# Shaping a nanobody against a T9SS sorting domain

The target is a T9SS type A sorting domain-containing protein from Flavobacterium sp., possibly just one domain of it. The binding site lies mostly on its strands, with some neighbouring loop residues.

Target sequence: SFTIDTKSNGSEYSLSIYNIDGKFITSKFEKTTDNLLQVNMEQYAEGIYFVVLFDKTNSKYNYLKIIKK

Starting nanobody (VHH): EVQLVESGGGLVQPGGSLRLSCAASGVTFSDGISGWFRQAPGKGREFVATHIRSGGSVRTNYADSVKGRFTISRDNAGNSVYLQMNSLRAEDTAVYYCLFDPDPGPTEPISWLYWGQGTQVTVSS

Structure prediction before any mutation:
Amino acid sequence: SFTIDTKSNGSEYSLSIYNIDGKFITSKFEKTTDNLLQVNMEQYAEGIYFVVLFDKTNSKYNYLKIIKK
Amino acid sequence: EVQLVESGGGLVQPGGSLRLSCAASGVTFSDGISGWFRQAPGKGREFVATHIRSGGSVRTNYADSVKGRFTISRDNAGNSVYLQMNSLRAEDTAVYYCLFDPDPGPTEPISWLYWGQGTQVTVSS
């Protein structure tokens, strides 16, 4: 699994994860603290994934790259 | 500081073409991941295309809905990434956002991407 540090406290988030071919993978995550999101990627293949992270509280989008080995 | 500025959007009829540009400053485009996402009205942002360069190798990937119609390319000398959009359809109407990660290396399992303000593409008869 991967831990995303949003660097903001108390915001409500949604996310979408895509593989390198652009296929939707999952939107599931667990908020473990105010600023940490945990995403279980154990069942998915090795490779590069893109995360579209939406901060619902501030209406702000961010993008991340996840490298799974 | 890194800034990405998209341009080239506009109003076009179905079947038409547009070329989007994304100019970067404060970063060098020698290797890395470049790409485009889009957001249609009332929907979330979705993947469109990526361009990955690492060690002289190039890989491009496209969402199924745009394959064969859209082409991503990159001008390392001009610090720009492009999206050529042909055979446009009404469902391509969206704000298009470019993104960039100059670090192609696998040493960090998670990294934040740079992205721009977006450019509007409207496909309407």
């Amino acid at each position: 699994s991967f831990t995303i540090d949003t660097k903001s406290n108390g915001s409500e988030y949604s996310l979408s994860i895509y593989n390198i071919d652009g296929k939707f993978i999952t939107s599931k995550f667990e908020k473990t603290t105010d600023n940490l999101l945990q995403v279980n990627m154990e069942q998915y293949a090795e490779g590069i994934y893109f995360v579209v992270l939406f901060d619902k509280t501030n209406s702000k989008y961010n993008y991340l790259k996840i490298i799974k080995k | 500081e890194v800034q990405l500025v998209e341009s080239g959007g506009g109003l076009v009829q179905p079947g038409g073409s547009l070329r989007l540009s994304c100019a970067a400053s404060g970063v060098t485009f020698s290797d890395g991941i470049s790409g485009w996402f889009r957001q249609a009205p009332g929907k979330g942002r979705e993947f469109v295309a990526t361009h990955i360069r690492s060690g002289g190798s190039v890989r491009t990937n496209y969402a199924d809905s745009v394959k064969g119609r859209f082409t991503i390319s990159r001008d390392n000398a001009g610090n720009s990434v492009y999206l050529q959009m042909n055979s446009l359809r009404a469902e391509d109407t969206a704000v298009y956002y470019c993104l960039f990660d100059p670090d192609p290396g696998p040493t960090e399992p998670i990294s934040w991407l740079y992205w721009g303000q977006g450019t509007q593409v409207t496909v309407s008869s």

Residues are numbered sequentially along each chain, without an antibody scheme, and all mutations are in the binder. Structures and binding outcomes alike are computed, with no experimental measurement behind them. Each step is made from, and compared with, the best design so far.

## CDR3 along the target strand

Step 1. Binder Leu99 rests on target Tyr63, and Asp101 forms a salt bridge with target Lys65. What does Leu99Ala + Asp101Tyr do?

Prediction: Computed binding drops sharply, and the starting design stays. The complex cannot be modelled reliably, so the new contacts are unknown. Lost hydrophobic bulk, lost charge or both could be responsible.

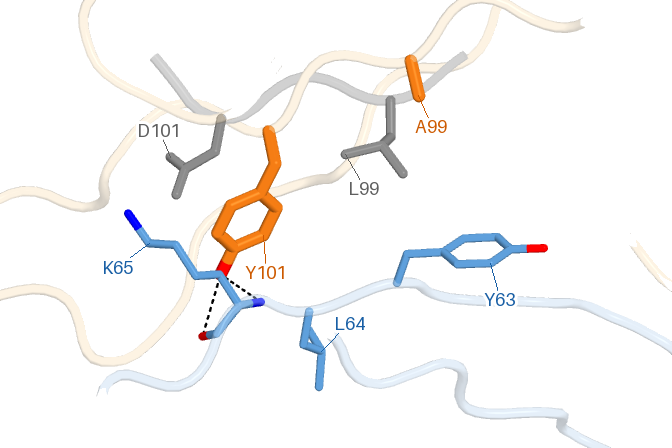
Leu99Ala + Asp101Tyr beside target Tyr63, Leu64 and Lys65, with old side chains gray, new ones orange and target residues blue. Dashes in these pictures mark polar contacts in a single prediction; some don't hold up in repeat predictions, and the text doesn't count them.

Step 2. Binder Ser111 hydrogen-bonds to target Lys65, backbone to backbone. How does Ser111Thr fare?

Prediction: Predicted binding is improved, and the mutation is kept. Threonine retains the bond and also packs against Lys65, although binder Pro106 leaves target Ile67. The added methyl group and threonine's preference for strand geometry may both help.

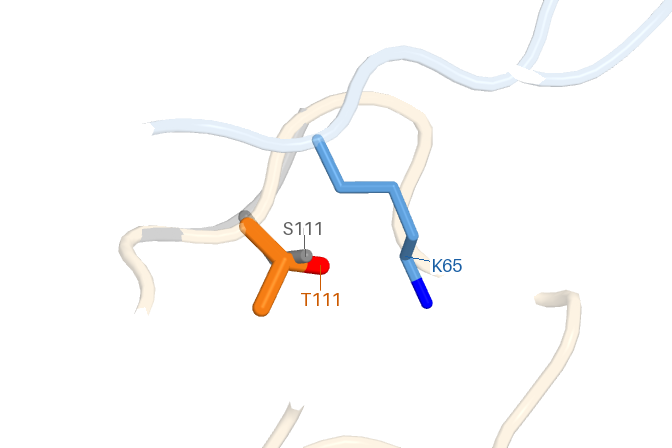
Ser111Thr beside target Lys65.

Step 3. Binder Pro106 now has no persistent contact with the target. What follows from Pro106Leu?

Prediction: This is expected to be a stronger binder, and it is carried forward. Leucine reaches target Lys65, while binder Asp103 loses a backbone hydrogen bond to that residue. Covering lysine's hydrocarbon stem, or freeing the loop from proline's constraint, could explain the gain.

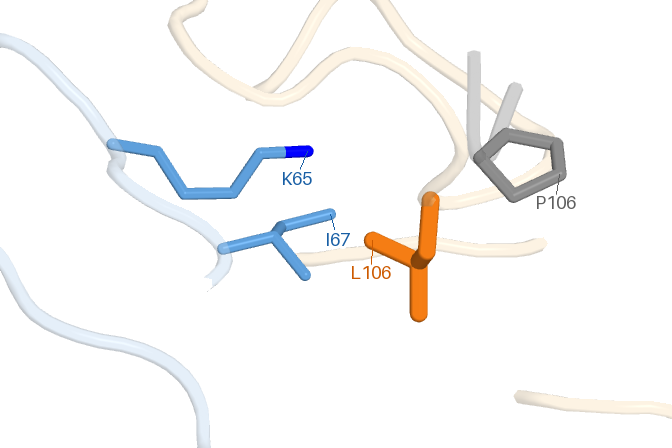
Pro106Leu with target Lys65 and Ile67.

Step 4. Binder Leu113 pairs its backbone with target Tyr63 and packs against Tyr63, Leu64 and Lys65. What is the effect of Leu113Val?

Prediction: Computed binding goes down, so leucine stays. Valine keeps the same partners, but binder Leu106 loses target Lys65 and binder Trp112 loses target Thr6. A side chain that branches nearer the backbone may seat the loop less well.

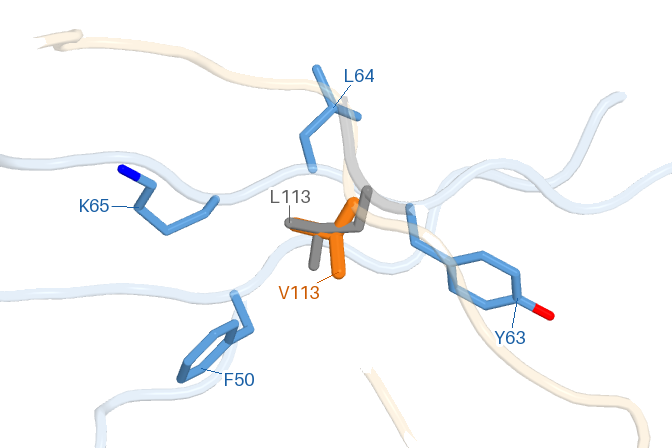
Leu113Val among target Phe50, Tyr63, Leu64 and Lys65.

## The hydrophobic face and the surrounding loops

Step 5. In CDR2, Ile52 lies against Ile20 in a target loop. How does Ile52Val compare?

Prediction: Predicted binding is essentially unchanged, and the mutation is not adopted. The shorter valine only grazes Ile20, suggesting that close packing here contributes little.

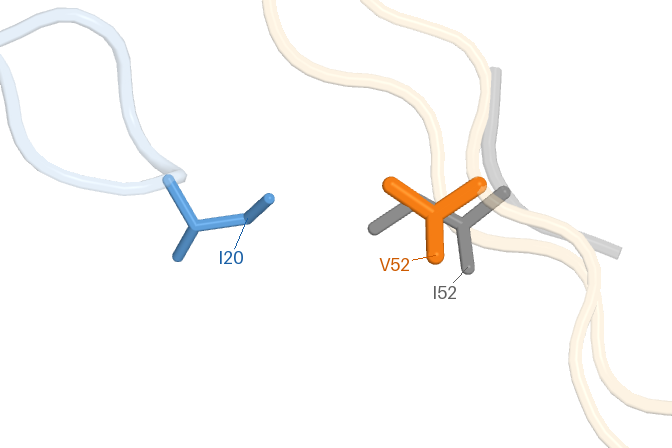
Ile52Val next to target Ile20.

Step 6. Ile33 in CDR1 touches target Ile48 and Phe50, while binder Leu113 sits on target Tyr63, Leu64 and Lys65. What happens with Ile33Thr + Leu113Tyr?

Prediction: A much weaker binder is expected, and both mutations are dropped. Thr33 keeps only Phe50, which Tyr113 now also reaches. Binder Phe37 loses its packing on target Tyr18, and binder Asp101 and Leu106 lose theirs on Lys65. Polarity at 33 or crowding at 113 could be the cause.

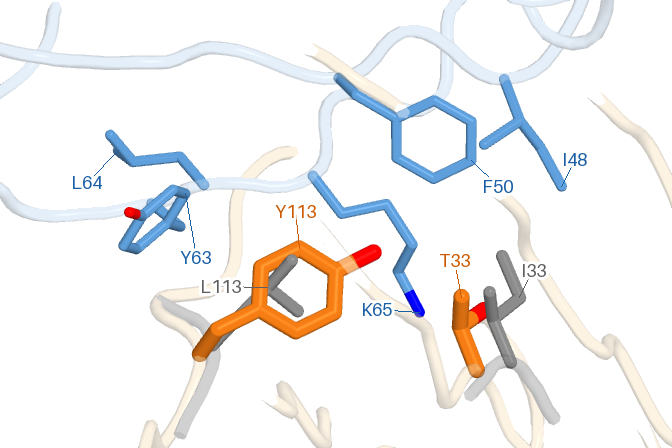
Ile33Thr + Leu113Tyr with target Ile48, Phe50, Tyr63, Leu64 and Lys65.

Step 7. In CDR3, Pro104 makes no lasting target contact, and Glu108 just brushes target Ile67. Where does Pro104Lys + Glu108Leu lead?

Prediction: Computed binding goes up, and both mutations are kept. Lys104 finds no steady partner, Leu108 only skims target Lys65 and Ile67, and binder Leu106 and Thr111 stop packing on Lys65. These contacts do not explain the gain, and neither mutation can be credited alone.

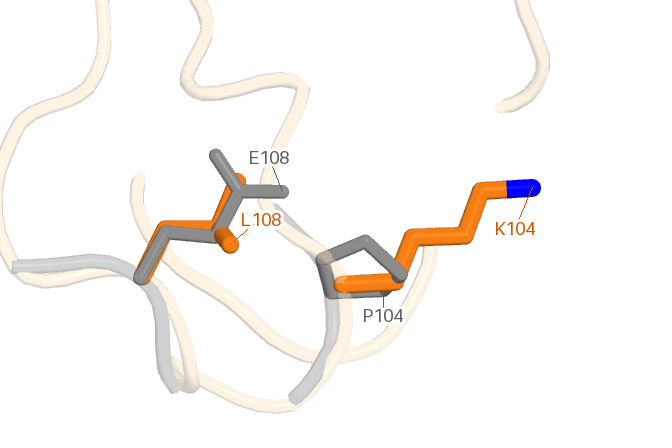
Pro104Lys + Glu108Leu, with no target residue near enough to draw.

Step 8. Binder Ile33 now touches target Ile48, Phe50 and Lys65, and binder Asp101 bridges to Lys65. What comes of Ile33Val + Asp101Val?

Prediction: Predicted binding is greatly reduced, and the pair is discarded. No dependable binding arrangement emerges. As in step 1, the acid at 101 is gone, which suggests that its salt bridge matters, but both steps also change a hydrophobic residue.

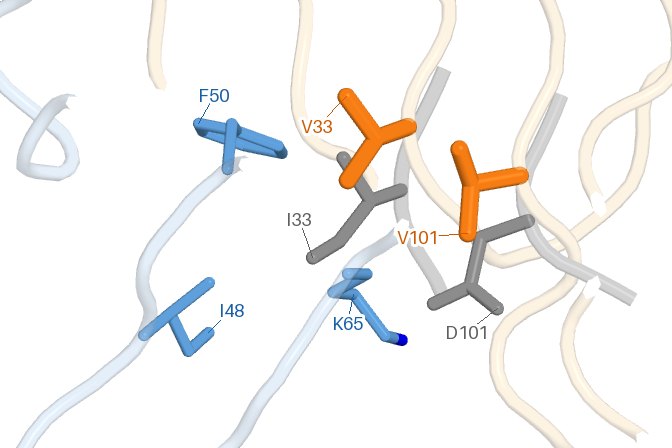
Ile33Val + Asp101Val near target Ile48, Phe50 and Lys65.

Step 9. Binder Ile52 contacts target Ile20, and binder Asp103 now forms a salt bridge with target Lys65. What does Ile52Phe + Asp103His do?

Prediction: Computed binding falls steeply, so neither mutation is retained. Phe52 still meets Ile20, but His103 has no steady partner. Binder Asn61 gains contacts with target Ile20 and Asp21, while binder Phe47 leaves target Phe50 and binder Asp64 loses its salt bridge to target Lys23. The missing charge at 103, or a bulky ring shifting the interface, may be responsible.

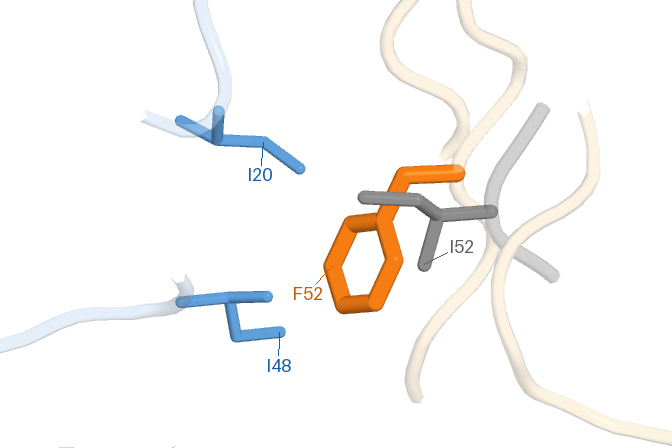
Ile52Phe beside target Ile20 and Ile48.

## The patch around target Leu53 and the CDR2 edge

Step 10. Binder Trp112 spans target Ile4, Thr6, Leu53, Asn62 and Leu64. How does Trp112Leu fare?

Prediction: The design is expected to be a weaker binder, and tryptophan stays. Leucine holds only Asn62 and Leu64. It is probably too small to reach across neighbouring strands as the broad indole ring does.

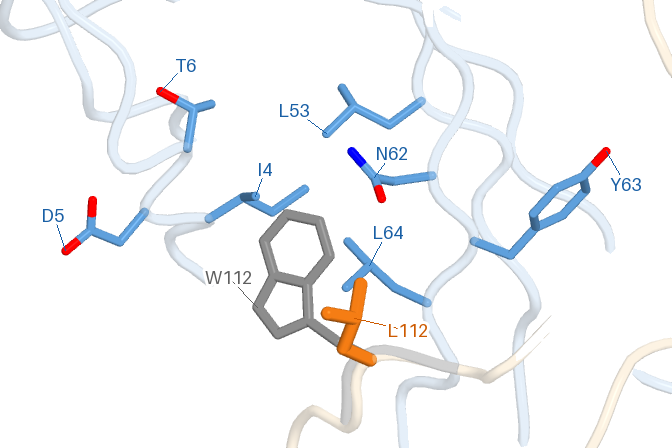
Trp112Leu with target Ile4, Thr6, Leu53, Asn62 and Leu64.

Step 11. Binder Arg59 forms a salt bridge with target Asp21, and binder Trp112 covers the patch just described. What follows from Arg59Gly + Trp112Phe?

Prediction: Predicted binding is reduced by a large margin, and the pair is set aside. Gly59 makes no stable contact, and Phe112 touches only target Asn62. An aromatic ring alone seems not to reproduce tryptophan's coverage, though the lost bridge or glycine's flexibility may contribute.

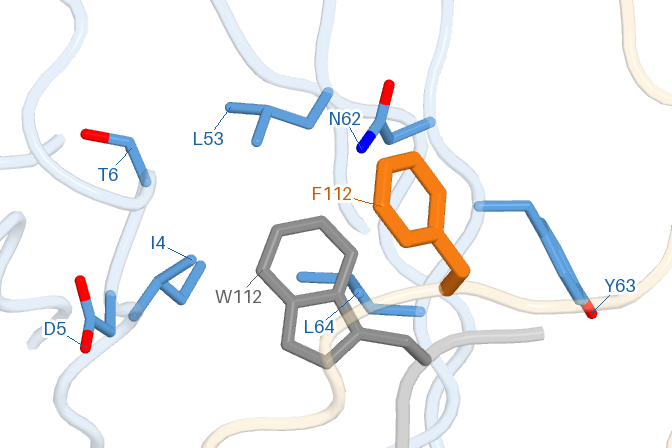
Trp112Phe with target Ile4, Thr6, Leu53, Asn62 and Leu64.

Step 12. Gly56 in CDR2 has no regular contact with the target. What is the effect of Gly56Ser?

Prediction: Computed binding stays about level, and glycine remains. Serine finds no partner either. The bridge from binder Asp64 to target Lys23 disappears, which suggests that it is dispensable.

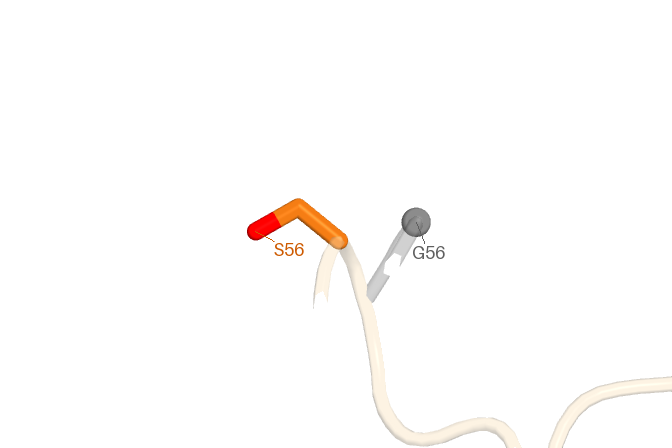
Gly56Ser, with no target residue close enough to show.

Step 13. Nearby, binder Ser54 also lacks a steady target contact. How does Ser54Lys compare?

Prediction: Predicted binding is about the same, so the mutation is not taken up. Lysine gains no lasting contact, and its charge probably remains in solvent.

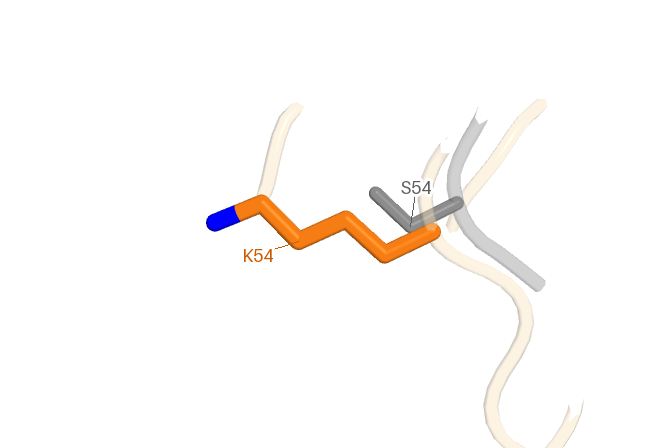
Ser54Lys, with no target residue within drawing range.

## Around target Tyr63 and Asp21

Step 14. Binder Leu113 packs on target Tyr63, Leu64 and Lys65, with a backbone bond to Tyr63. What happens with Leu113Asn?

Prediction: Computed binding goes far down, and leucine is retained. Asparagine keeps the backbone bond and the packing on Tyr63 and Leu64 but loses Lys65, and the bridge from binder Asp64 to target Lys23 also goes. Although similar to leucine in shape, its polar amide is probably costly to bury in these nonpolar surroundings.

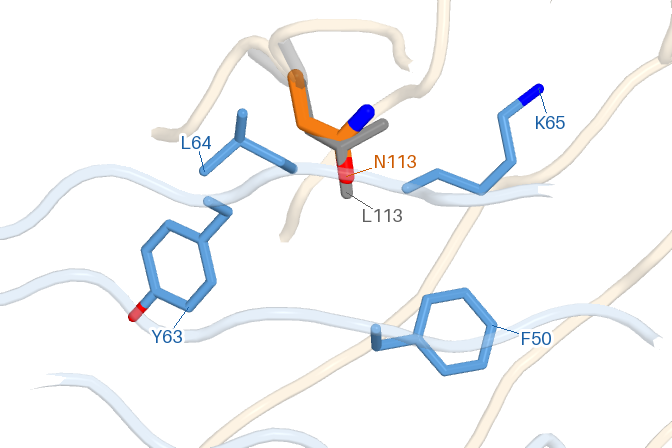
Leu113Asn among target Phe50, Tyr63, Leu64 and Lys65.

Step 15. Binder Arg59 pairs with the negative charge of target Asp21. What does Arg59Ile do?

Prediction: Predicted binding is roughly unchanged, and arginine stays. Isoleucine has no persistent contact, so the bridge apparently adds little, perhaps because water competes for both charges. This points to Trp112Phe as the likelier cause in step 11, without ruling out an effect of glycine.

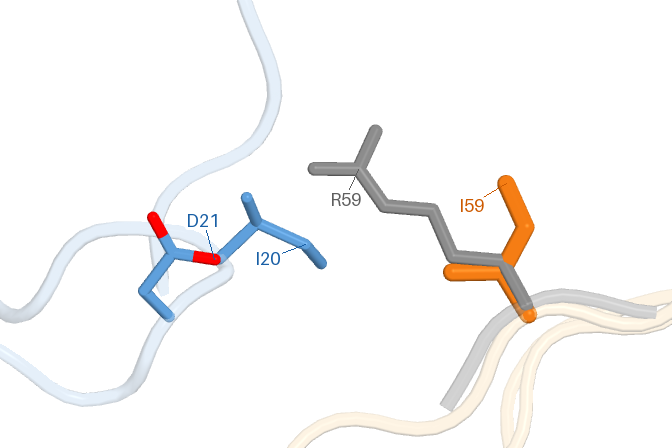
Arg59Ile near target Ile20 and Asp21.

Step 16. Binder Ile52 meets target Ile20, and binder Leu113 lies on target Tyr63, Leu64 and Lys65. What comes of Ile52Val + Leu113Ile?

Prediction: A weaker binder is expected, and the pair is not kept. Val52 again only grazes Ile20. Ile113 keeps leucine's contacts and adds target Phe50, but binder Phe37 loses target Tyr18. Since Ile52Val alone is neutral, Leu113Ile is the likely cause: like valine, isoleucine branches next to the backbone and may fit less well.

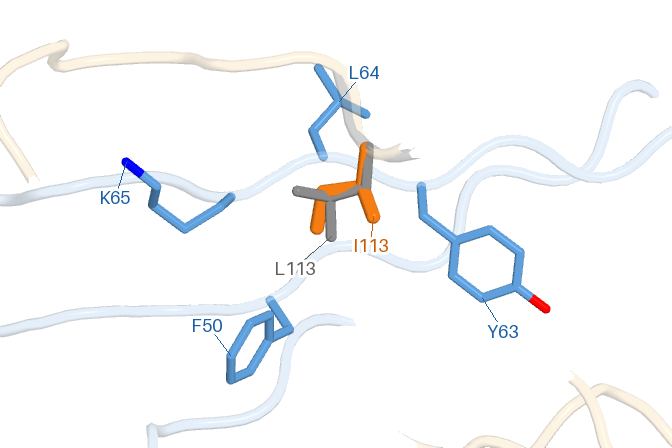
Leu113Ile among target Phe50, Tyr63, Leu64 and Lys65.

Step 17. Binder Leu99 rests against the ring of target Tyr63. How does Leu99Tyr fare?

Prediction: Predicted binding is reduced, so leucine stays. Tyr99 packs on target Phe50 instead of Tyr63. Binder Asn61 gains a hydrogen bond to the backbone of target Ile20, and binder Asp64 loses target Lys23. The larger ring probably cannot fit leucine's place.

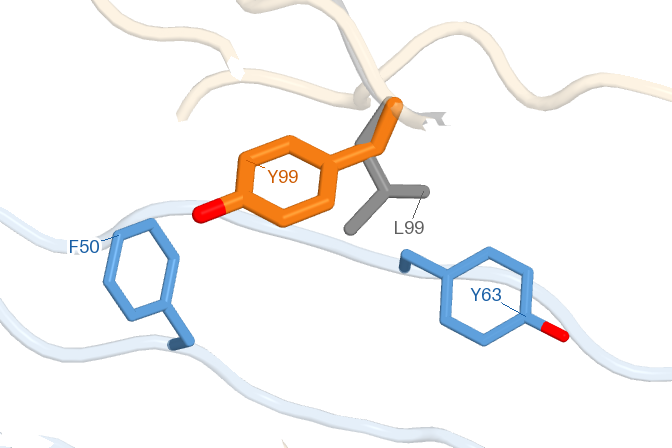
Leu99Tyr with target Phe50 and Tyr63.

## What this target wants from a binder

The best design overall comes from step 7 and carries Pro104Lys + Pro106Leu + Glu108Leu + Ser111Thr. Its interface is modelled with confidence, and its predicted binding is much improved over the start.

Final sequence: EVQLVESGGGLVQPGGSLRLSCAASGVTFSDGISGWFRQAPGKGREFVATHIRSGGSVRTNYADSVKGRFTISRDNAGNSVYLQMNSLRAEDTAVYYCLFDPDKGLTLPITWLYWGQGTQVTVSS

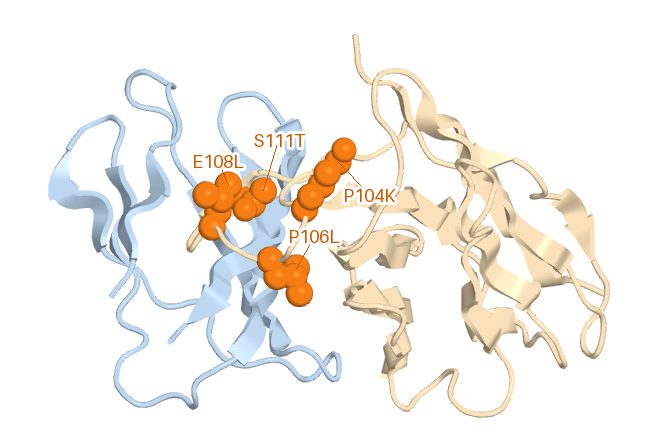
The whole final complex, with the target pale blue, the binder pale orange and side chains that differ from the start as orange spheres.

The predictions favor a CDR3 that pairs with the target strand, through backbone bonds from binder Pro109, Thr111 and Leu113 to target Ile67, Lys65 and Tyr63, respectively. They prefer threonine to serine at 111, broad tryptophan at 112, and leucine at 99 and 113. Leucine at 106 and the Lys104 and Leu108 pair are also favored, though they have no firm target contacts in the final model.

Binder Asp101 and Asp103 beside target Lys65, and hydrophobic Ile33 against target Ile48 and Phe50, look worth keeping, although each is changed only alongside another mutation. Binder Phe37, Gln39, Arg45, Phe47 and Trp115 supply framework contacts around target Tyr18, Phe50, Tyr61 and Tyr63, but their importance is untested.

CDR2 tolerates Ile52Val, Ser54Lys, Gly56Ser and Arg59Ile individually, with no predicted gain. The predictions argue against shrinking Trp112, putting tyrosine at 99, using a polar or beta-branched side chain at 113 and, less certainly, removing the acids that face target Lys65.